Mutational analysis of a minibinder for a bacterial DNA alkylation repair protein

The target is a bacterial DNA alkylation repair protein, possibly a single domain of it. Its binding site is a largely helical surface on which nonpolar side chains lie among charged ones. The binder is a helical protein of 92 residues. All structures and outcomes here are computed, with each design judged at its predicted interface; none is measured.

Target sequence: MINNIVSTYAFIKKGQVKDTFKIAEILLYDEHELINKAVGSWIREAGKKDREKLLAFLDQHGKSMPRVTLRMAIEKQDPEQRDYYMKLKP

Starting binder sequence: NEEEEEEEELDDETLERLLKVFRRLRDALENDPNASSDLLIMVKAVIVLIKRYRKAKNKGENTKRLKQALLAGMDTFLISYIEEEEEEAEEQ

The predicted pose of the binder on its target:
């Protein structure tokens, strides 16, 4: 299973955009619930590699992004930071 | 050139193979009581993005942004899947 995924992914991965946060912005305000959750997971995982960019992204978009996206994006941050960003409202 | 490859459209055969693979992954994860809900969400989102890509292609619409999103979704899933398999092997 995993080998088939890796082979298929490698075939089309050339040209992968390096900045996941910019890709997340493309779909940040999508109306589909699954996309909202998936974008949140993309932001969370990218934040593991670059916490400073995560916080900058949240400072810029945290008030307006879908709440489920925000909740998933910050779930690995400490409780004080999660509370701060969840209280940012439009 | 990587920029030229990012603008290259995925053909119907590739899209159908990806769709079959991710539908099988979805079914496997839904039937696994130990499966991560995050992995299932990621797989389901990739399926949505494949369908959106194909629809845009069939309409002659620009597919560059959808291709980037699809690749990001697959990349995030693959990384998370490998990390979870490594964690399970360590726990026995």
């Amino acid at each position: 299973m995993i080998n088939n995924i890796v082979s298929t992914y490698a075939f089309i991965k050339k040209g992968q955009v390096k900045d996941t946060f910019k890709i997340a912005e493309i779909l940040l305000y999508d109306e589909h619930e699954l996309i909202n959750k998936a974008v949140g997971s993309w932001i969370r995982e990218a934040g593991k590699k670059d916490r400073e960019k995560l916080l900058a992204f949240l400072d810029q978009h945290g008030k307006s992004m879908p709440r489920v996206t925000l909740r998933m994006a910050i779930e690995k941050q400490d409780p004080e930071q999660r509370d701060y960003y969840m209280k940012l409202k439009p | 050139n990587e920029e030229e490859e990012e603008e290259e459209e995925l053909d119907d055969e590739t899209l159908e193979r990806l769709l079959k693979v991710f539908r099988r992954l979805r079914d496997a994860l839904e039937n696994d009581p130990n499966a991560s809900s995050d992995l299932l969400i990621m797989v389901k989102a990739v399926i949505v993005l494949i369908k959106r890509y194909r629809k845009a292609k069939n309409k002659g619409e620009n597919t560059k942004r959808l291709k980037q999103a699809l690749l990001a979704g697959m990349d995030t899933f693959l990384i998370s899947y490998i990390e979870e398999e490594e964690e399970e092997a360590e726990e026995q």

Initially, the binder's third helix lies along target Leu34, Ile35 and Lys37, its fourth spans Tyr9, Ile23 and Trp42, and its second meets the target's N-terminal end. Each round mutates the baseline, the best design so far. Mutated residues always belong to the binder, and the partners they touch belong to the target.

(1) Leu71, in the fourth helix, is mutated to Ile. The leucine rests against target Ile12 and makes a backbone hydrogen bond with Tyr9. Predicted affinity is essentially unchanged, and the baseline stays. Isoleucine touches Tyr9, Ile12 and Val17 without the hydrogen bond, suggesting that either nonpolar shape fits.

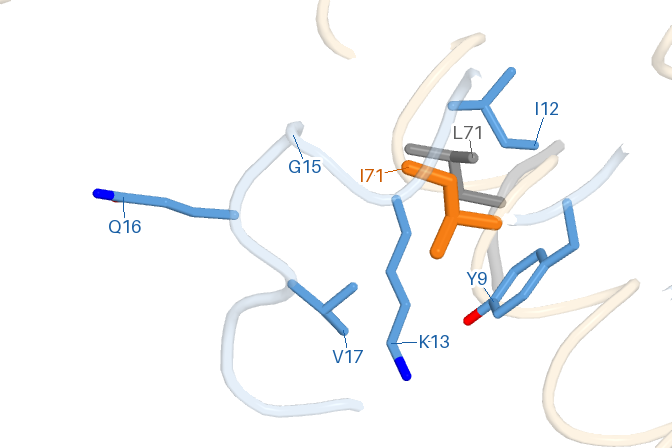
Leu71 to Ile near Tyr9, Ile12 and Val17, with the old side chain gray, the new one orange and target residues blue. The close-ups each come from a single predicted structure, whose polar contacts are dashed; the discussion ignores those that don't recur across predictions.

(2) Thr76, a fourth-helix residue touching target Trp42 and Glu45, becomes Leu. The mutant is predicted to bind worse and is dropped. Leucine keeps Trp42 and trades Glu45 for Thr20, while binder Ala72 loses Trp42. With these neighbours, the larger side chain may disturb the fit around the tryptophan.

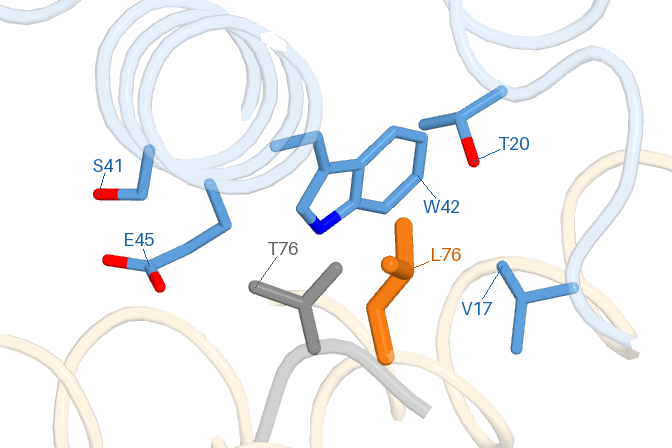
Thr76 to Leu, with target Thr20, Trp42 and Glu45.

(3) Asp75 to Gly removes a fourth-helix side chain from a position that hydrogen-bonds to target Tyr9 and forms a salt bridge with Lys13. The design underperforms in silico and is set aside. Glycine only grazes Ile12, and the binder shifts. In this setting, nothing appears to compensate for the lost polar contacts.

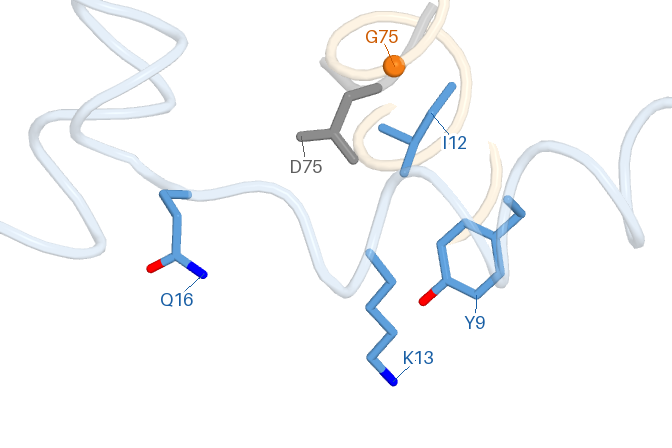
Asp75 to Gly, with target Tyr9, Ile12 and Lys13.

(4) Glu6 to Gln is paired with Gln68 to Glu. Glu6, in the first helix, has no lasting partner; Gln68, in the fourth, brushes target Ile23 and Ile26. Predicted affinity is lower, so neither is kept. Gln6 remains free, and Glu68 lightly touches both isoleucines and Gln16. A charge beside nonpolar residues could be costly, though the pair cannot establish this.

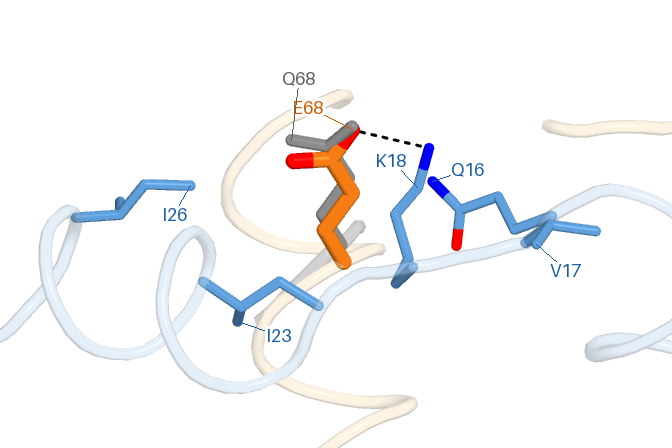
Gln68 to Glu, with target Gln16, Ile23 and Ile26.

(5) Gln68 to Glu is now made alone, at the same light contact with target Ile23 and Ile26. It underperforms the baseline in silico and is discarded. The glutamate settles against Ile23, which probably shields its charge from water without offering a partner.

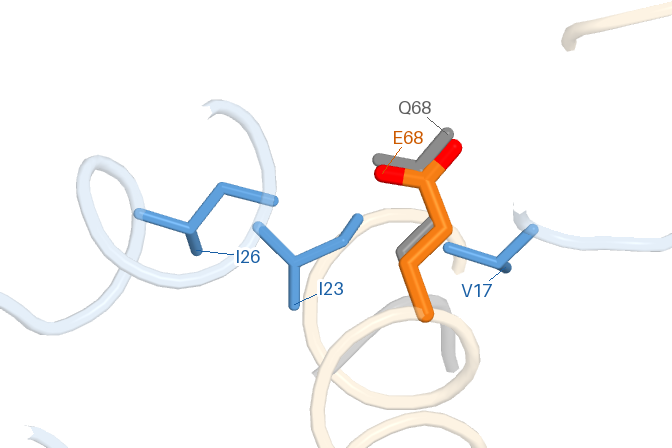
Gln68 to Glu, with target Val17, Ile23 and Ile26.

(6) Glu2 to Lys reverses a first-helix charge that has no regular target contact. The variant is predicted to bind worse and is not retained. Lysine finds no partner either, and binder Val48 loses target His32. These contacts do not explain the result.

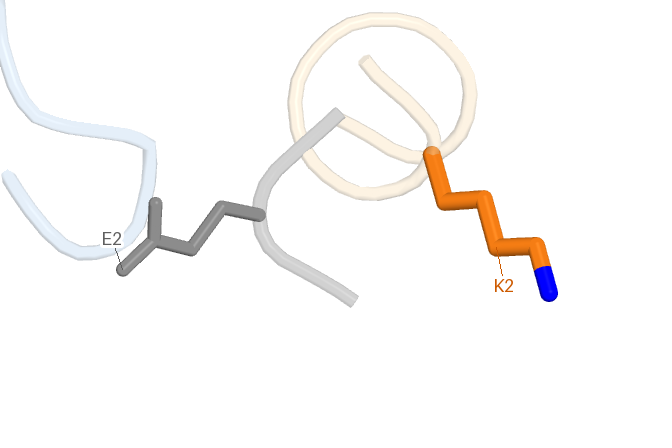
Glu2 to Lys, with the old binder overlaid on the new pose and no target residue near enough to draw.

(7) Two third-helix residues change, Met42 to Gln and Val48 to Ile. The methionine skims target Ser41 and Arg44, and the valine contacts His32 and Ile35. The pair outperforms in silico and becomes the baseline. Gln42 lies against Ser41, Ile48 additionally reaches Leu34, and binder Asp38 gains a hydrogen bond to Ser41. A polar group beside the serine and fuller nonpolar packing are both plausible causes, and they cannot be separated.

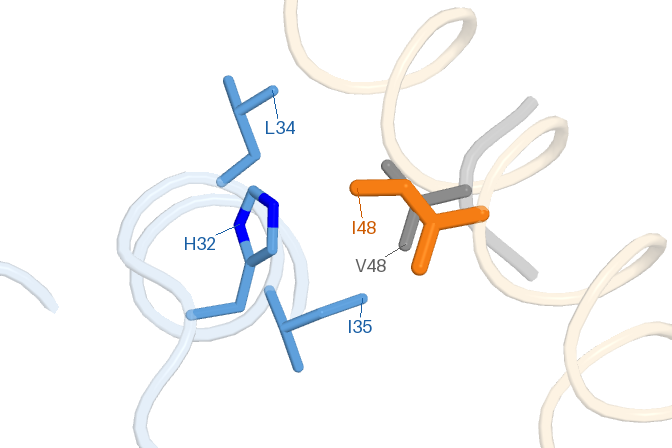
Val48 to Ile, with target His32, Leu34 and Ile35.

(8) Arg17 to Glu accompanies Gly73 to Ala. Arg17, in the second helix, lacks a consistent partner, while Gly73, in the fourth, just reaches target Trp42. Predicted affinity falls, and the baseline stands. Glu17 stays unengaged; Ala73 presses on Trp42, but binder Leu49 loses that residue and Gln42 loses Ser41. The added methyl may crowd the ring, although the charge reversal could also matter.

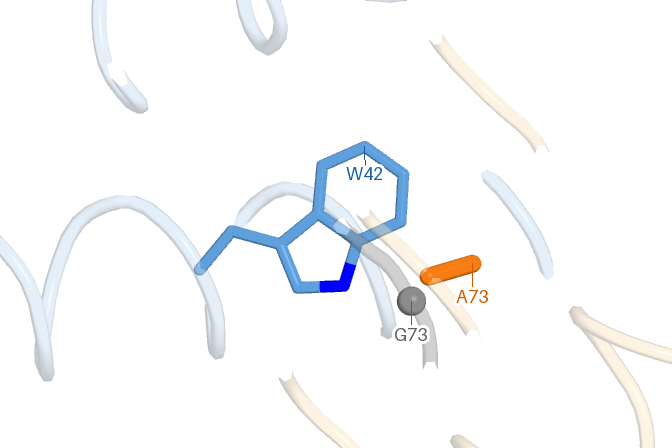
Gly73 to Ala, with target Trp42.

(9) Gln68 to Glu is combined with Asp75 to Gly. In this baseline, Gln68 contacts target Ile23 and Asp75 only skims Tyr9. The design is predicted to bind far worse and is dropped. Glu68 remains against Ile23, Gly75 grazes Ile12, and binder Ala69 and Ala72 both lose Trp42. The penalties seen separately for these mutations may be adding up.

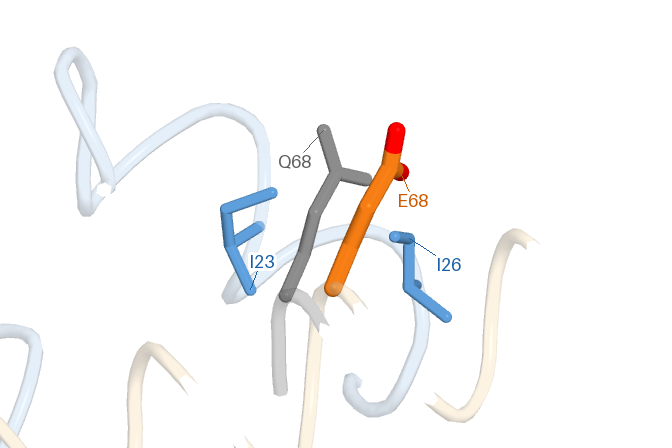
Gln68 to Glu, with target Ile23 and Ile26.

(10) Leu25 becomes Ile and Leu49 becomes Met. Leu25, in the second helix, touches target Met1 and Ile5; Leu49, in the third, touches Ile35 and Trp42. The pair underperforms heavily in silico and is abandoned. The binder cannot be placed reliably on the target, so there are no new contacts to interpret and neither mutation can be singled out.

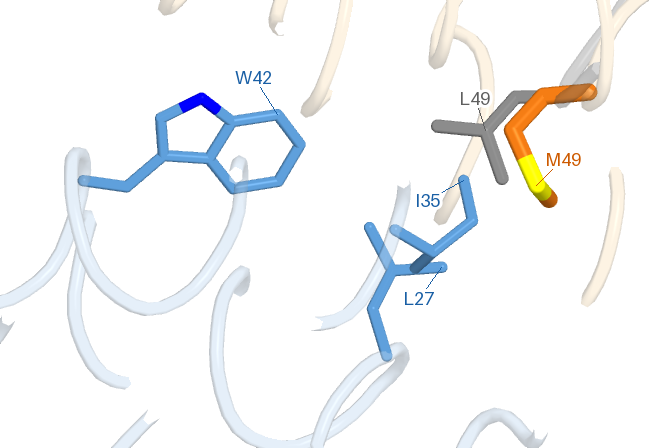
Leu49 to Met, with target Leu27, Ile35 and Trp42.

(11) Leu18 to Ile comes with Ile48 to Tyr. The second-helix leucine brushes target Thr8, and Ile48 lies against His32, Leu34 and Ile35. Predicted affinity is lower, leaving the baseline in place. Ile18 has no lasting contact, and both Tyr48 and binder Ile41 lose Leu34. An aromatic ring may suit this patch less well than a compact aliphatic group.

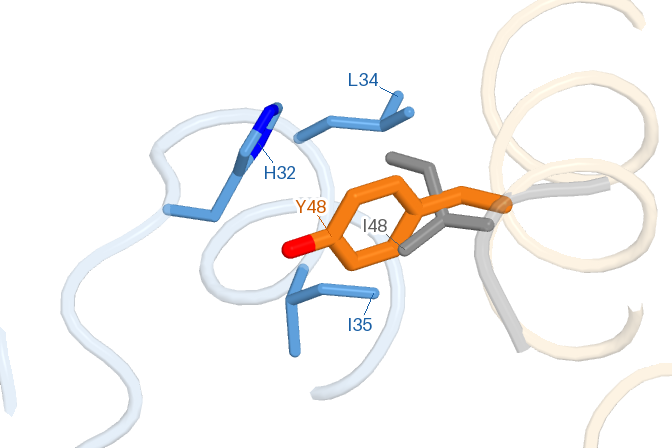
Ile48 to Tyr, with target His32, Leu34 and Ile35.

(12) Leu25 to Gly is joined by Thr76 to Leu. Leu25 contacts target Met1 and Ile5, while Thr76 now contacts Ser41, Trp42 and Glu45. The variant performs about equally in silico and is not adopted. Gly25 only grazes its former partners, and Leu76 retains just Trp42. The Leu25 side chain thus seems dispensable here, though opposing effects could be cancelling.

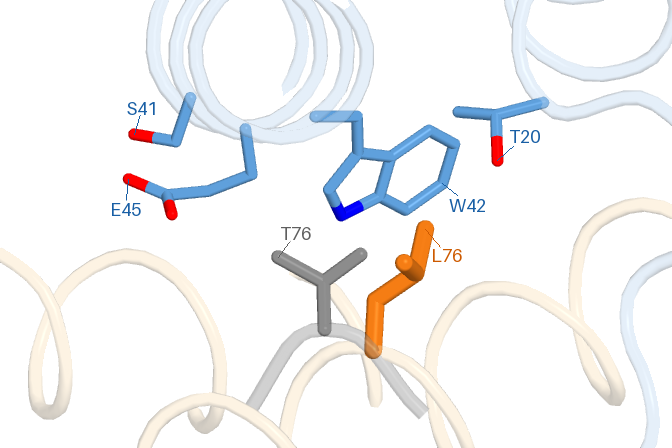
Thr76 to Leu, with target Ser41, Trp42 and Glu45.

(13) The mutations are Leu25 to Val, beside target Met1 and Ile5, and Asp38 to Asn, at a third-helix residue that hydrogen-bonds to Ser41 and pairs with Arg44. Predicted affinity is far lower, and both are discarded. Valine keeps the leucine's partners; asparagine keeps the hydrogen bond but, being neutral, loses the salt bridge. That loss is a likely cause, although it is not isolated.

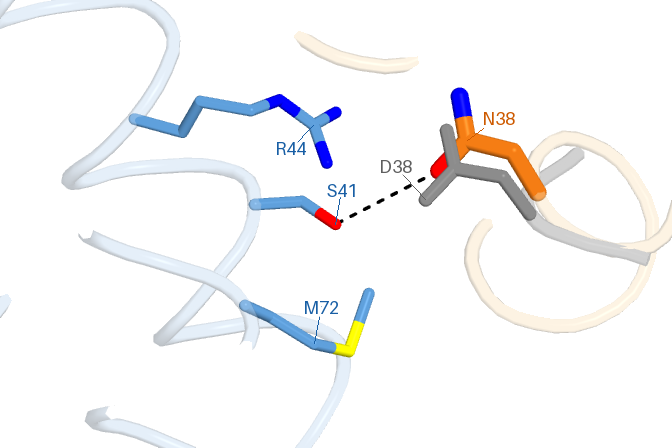
Asp38 to Asn, with target Ser41, Arg44 and Met72.

(14) Ala72, which faces target Ile23 and Trp42 from the fourth helix, is mutated to Leu. The mutant is predicted to bind better and becomes the baseline. Leucine keeps those partners and extends to Val17 and Thr20, while binder Leu49 gains Leu27. It probably fills nonpolar space that alanine leaves empty.

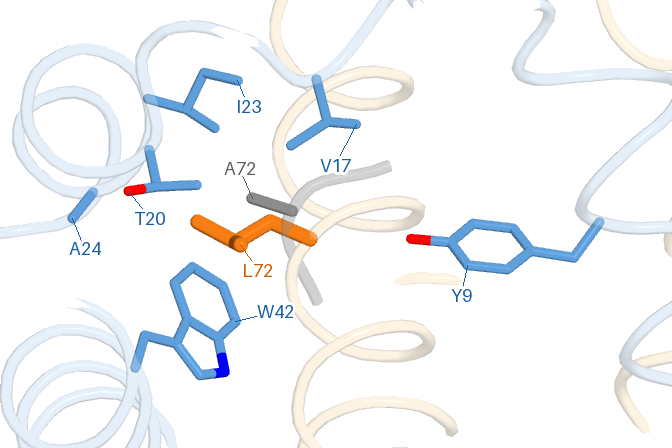
Ala72 to Leu, with target Val17, Thr20, Ile23 and Trp42.

(15) Glu7 to Thr is made with Gln42 to Thr. Glu7, in the first helix, has no regular partner, and Gln42 rests on target Ser41. The design underperforms in silico and is set aside. Thr7 stays free, and Thr42 touches and hydrogen-bonds to target Trp42. However, binder Asp38 loses its bond to Ser41 and binder Glu83 its salt bridge with Lys48, which may outweigh the gain.

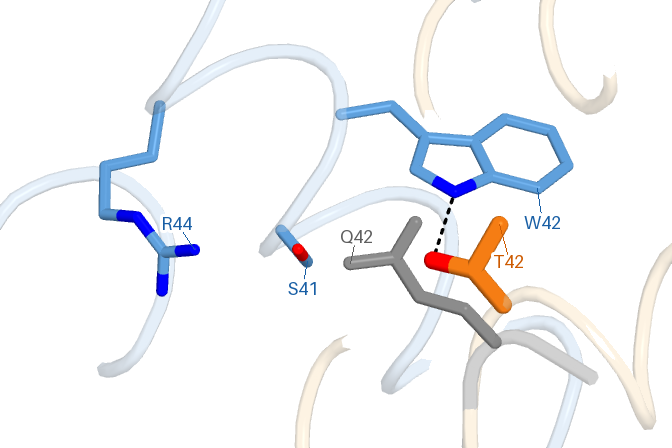
Gln42 to Thr, with target Ser41, Trp42 and Arg44.

(16) Asp75 to Gly and Thr76 to Leu are made together. Here Asp75 has a backbone hydrogen bond with target Tyr9 and a salt bridge with Lys13, and Thr76 touches Trp42 and Glu45. Predicted affinity is higher, and this design becomes the baseline. The binder shifts: Gly75 has no lasting contact, Leu76 meets Gln16, Asp19, Ile23 and Trp42, and binder Gln42 hydrogen-bonds to Ser41 and Trp42. Each mutation was unfavorable alone in the starting design. Releasing the Asp75 contacts may let Leu76 find a better seat, but the mutations adopted since then, including Leu72, could also be required.

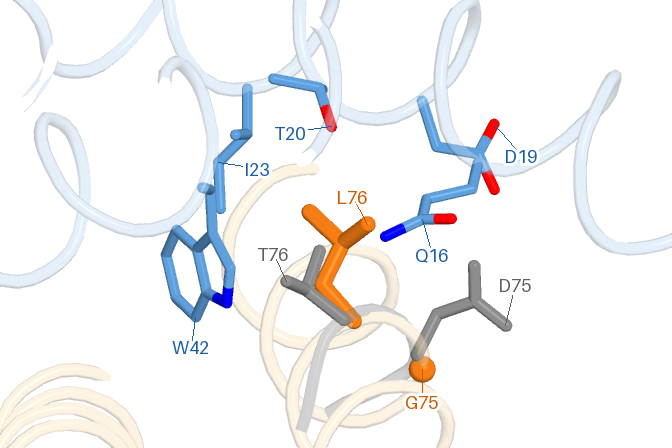
Asp75 to Gly and Thr76 to Leu, with the old binder overlaid on the new pose and target Gln16, Asp19, Thr20, Ile23 and Trp42.

(17) Glu2, which now forms a salt bridge with target Lys22, becomes Pro. The variant is predicted to bind about as well, and the baseline is retained. Proline has no steady partner, and binder Leu76 loses Gln16. The salt bridge, so near the chain's end, probably contributes little.

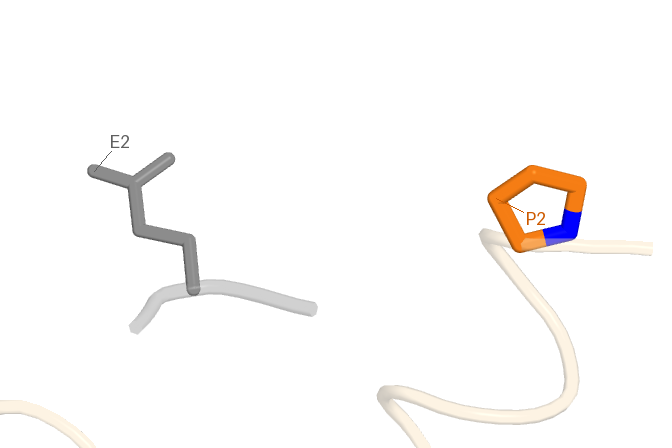
Glu2 to Pro, with the old binder overlaid on the new pose and no target residue near enough to draw.

(18) Arg65 to Val and Gly73 to Gln both alter the fourth helix. Arg65 lies against target Ile26, and Gly73 brushes Ile23 and Trp42. The pair underperforms by a wide margin in silico and is dropped. Val65 keeps Ile26 and Gln73 hydrogen-bonds to Trp42, but the binder adopts a different pose. As with alanine, added bulk at position 73 may obstruct close approach, though Val65 could share the responsibility.

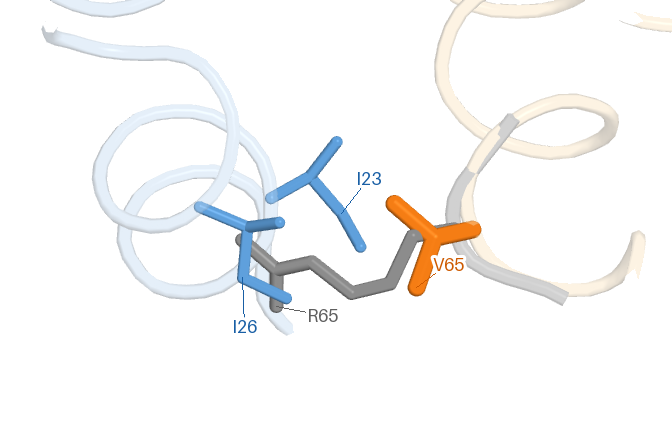
Arg65 to Val, with the old binder overlaid on the new pose and target Ile23 and Ile26.

(19) Leu49 to Ile is paired with Phe77 to Arg. Leu49 contacts target Leu27 and Ile35, while Phe77, in the fourth helix, skims Trp42. Predicted affinity is far lower, and neither is kept. Ile49 retains the leucine's partners, Arg77 has none, and the binder shifts, parting Gln42 from target Trp42. Either the altered shape at position 49 or a charge replacing the ring at 77 could unsettle the packing.

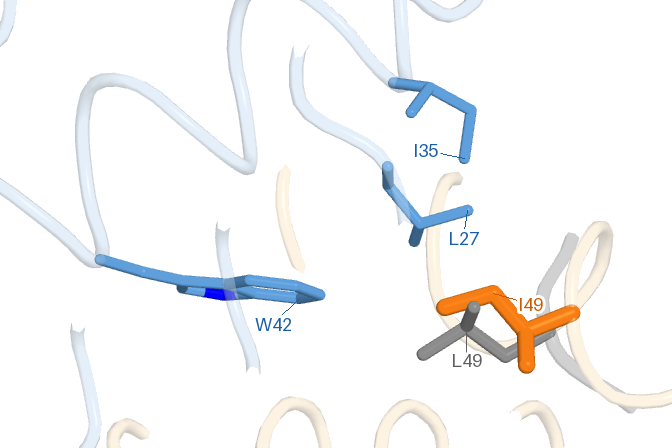
Leu49 to Ile, with the old binder overlaid on the new pose and target Leu27, Ile35 and Trp42.

The best design is that of round 16, carrying Met42 to Gln, Val48 to Ile, Ala72 to Leu, Asp75 to Gly and Thr76 to Leu. It is predicted to bind far better than the starting design, and its interface is modelled with confidence.

Final binder sequence: NEEEEEEEELDDETLERLLKVFRRLRDALENDPNASSDLLIQVKAVIILIKRYRKAKNKGENTKRLKQALLLGMGLFLISYIEEEEEEAEEQ

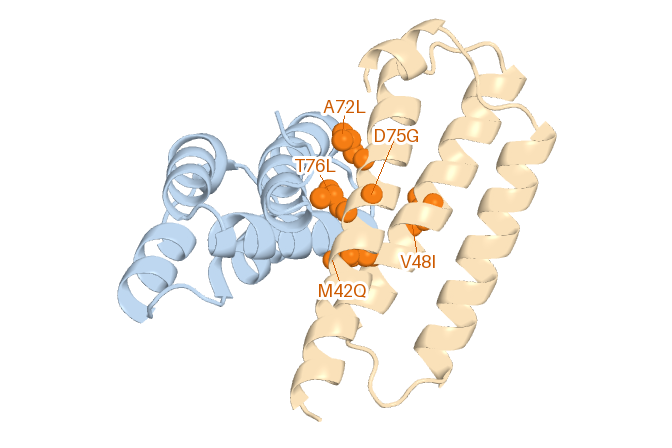
The final complex, with the target pale blue, the binder pale orange and side chains that differ from the start as orange spheres.

Against this target, the predictions favor aliphatic side chains over its nonpolar patches. Binder Ile48 and Leu49 together cover target His32, Leu34, Ile35 and Leu27, with Ile41 against Lys37 and Ala38. Leu72, the only mutation to improve predicted binding alone, ends up against Asp19, Lys22 and Ile23. Leu76 spans Ile23 and Trp42, but is favored only in the design that also has Gly75 and Leu72. Polar residues complete the interface: binder Gln42 hydrogen-bonds to target Ser41 and Trp42, and binder Asp38, Arg52 and Glu83 pair with Arg44, Asp30 and Lys49, respectively.

The predictions disfavor glutamate at binder position 68, lysine at 2, and Gly75 or Leu76 introduced alone into the starting design. Less certainly, because these changes come only in pairs, they argue against neutralizing Asp38, enlarging Gly73, placing tyrosine at 48, shortening Gln42 to threonine, or replacing Leu49 or Phe77.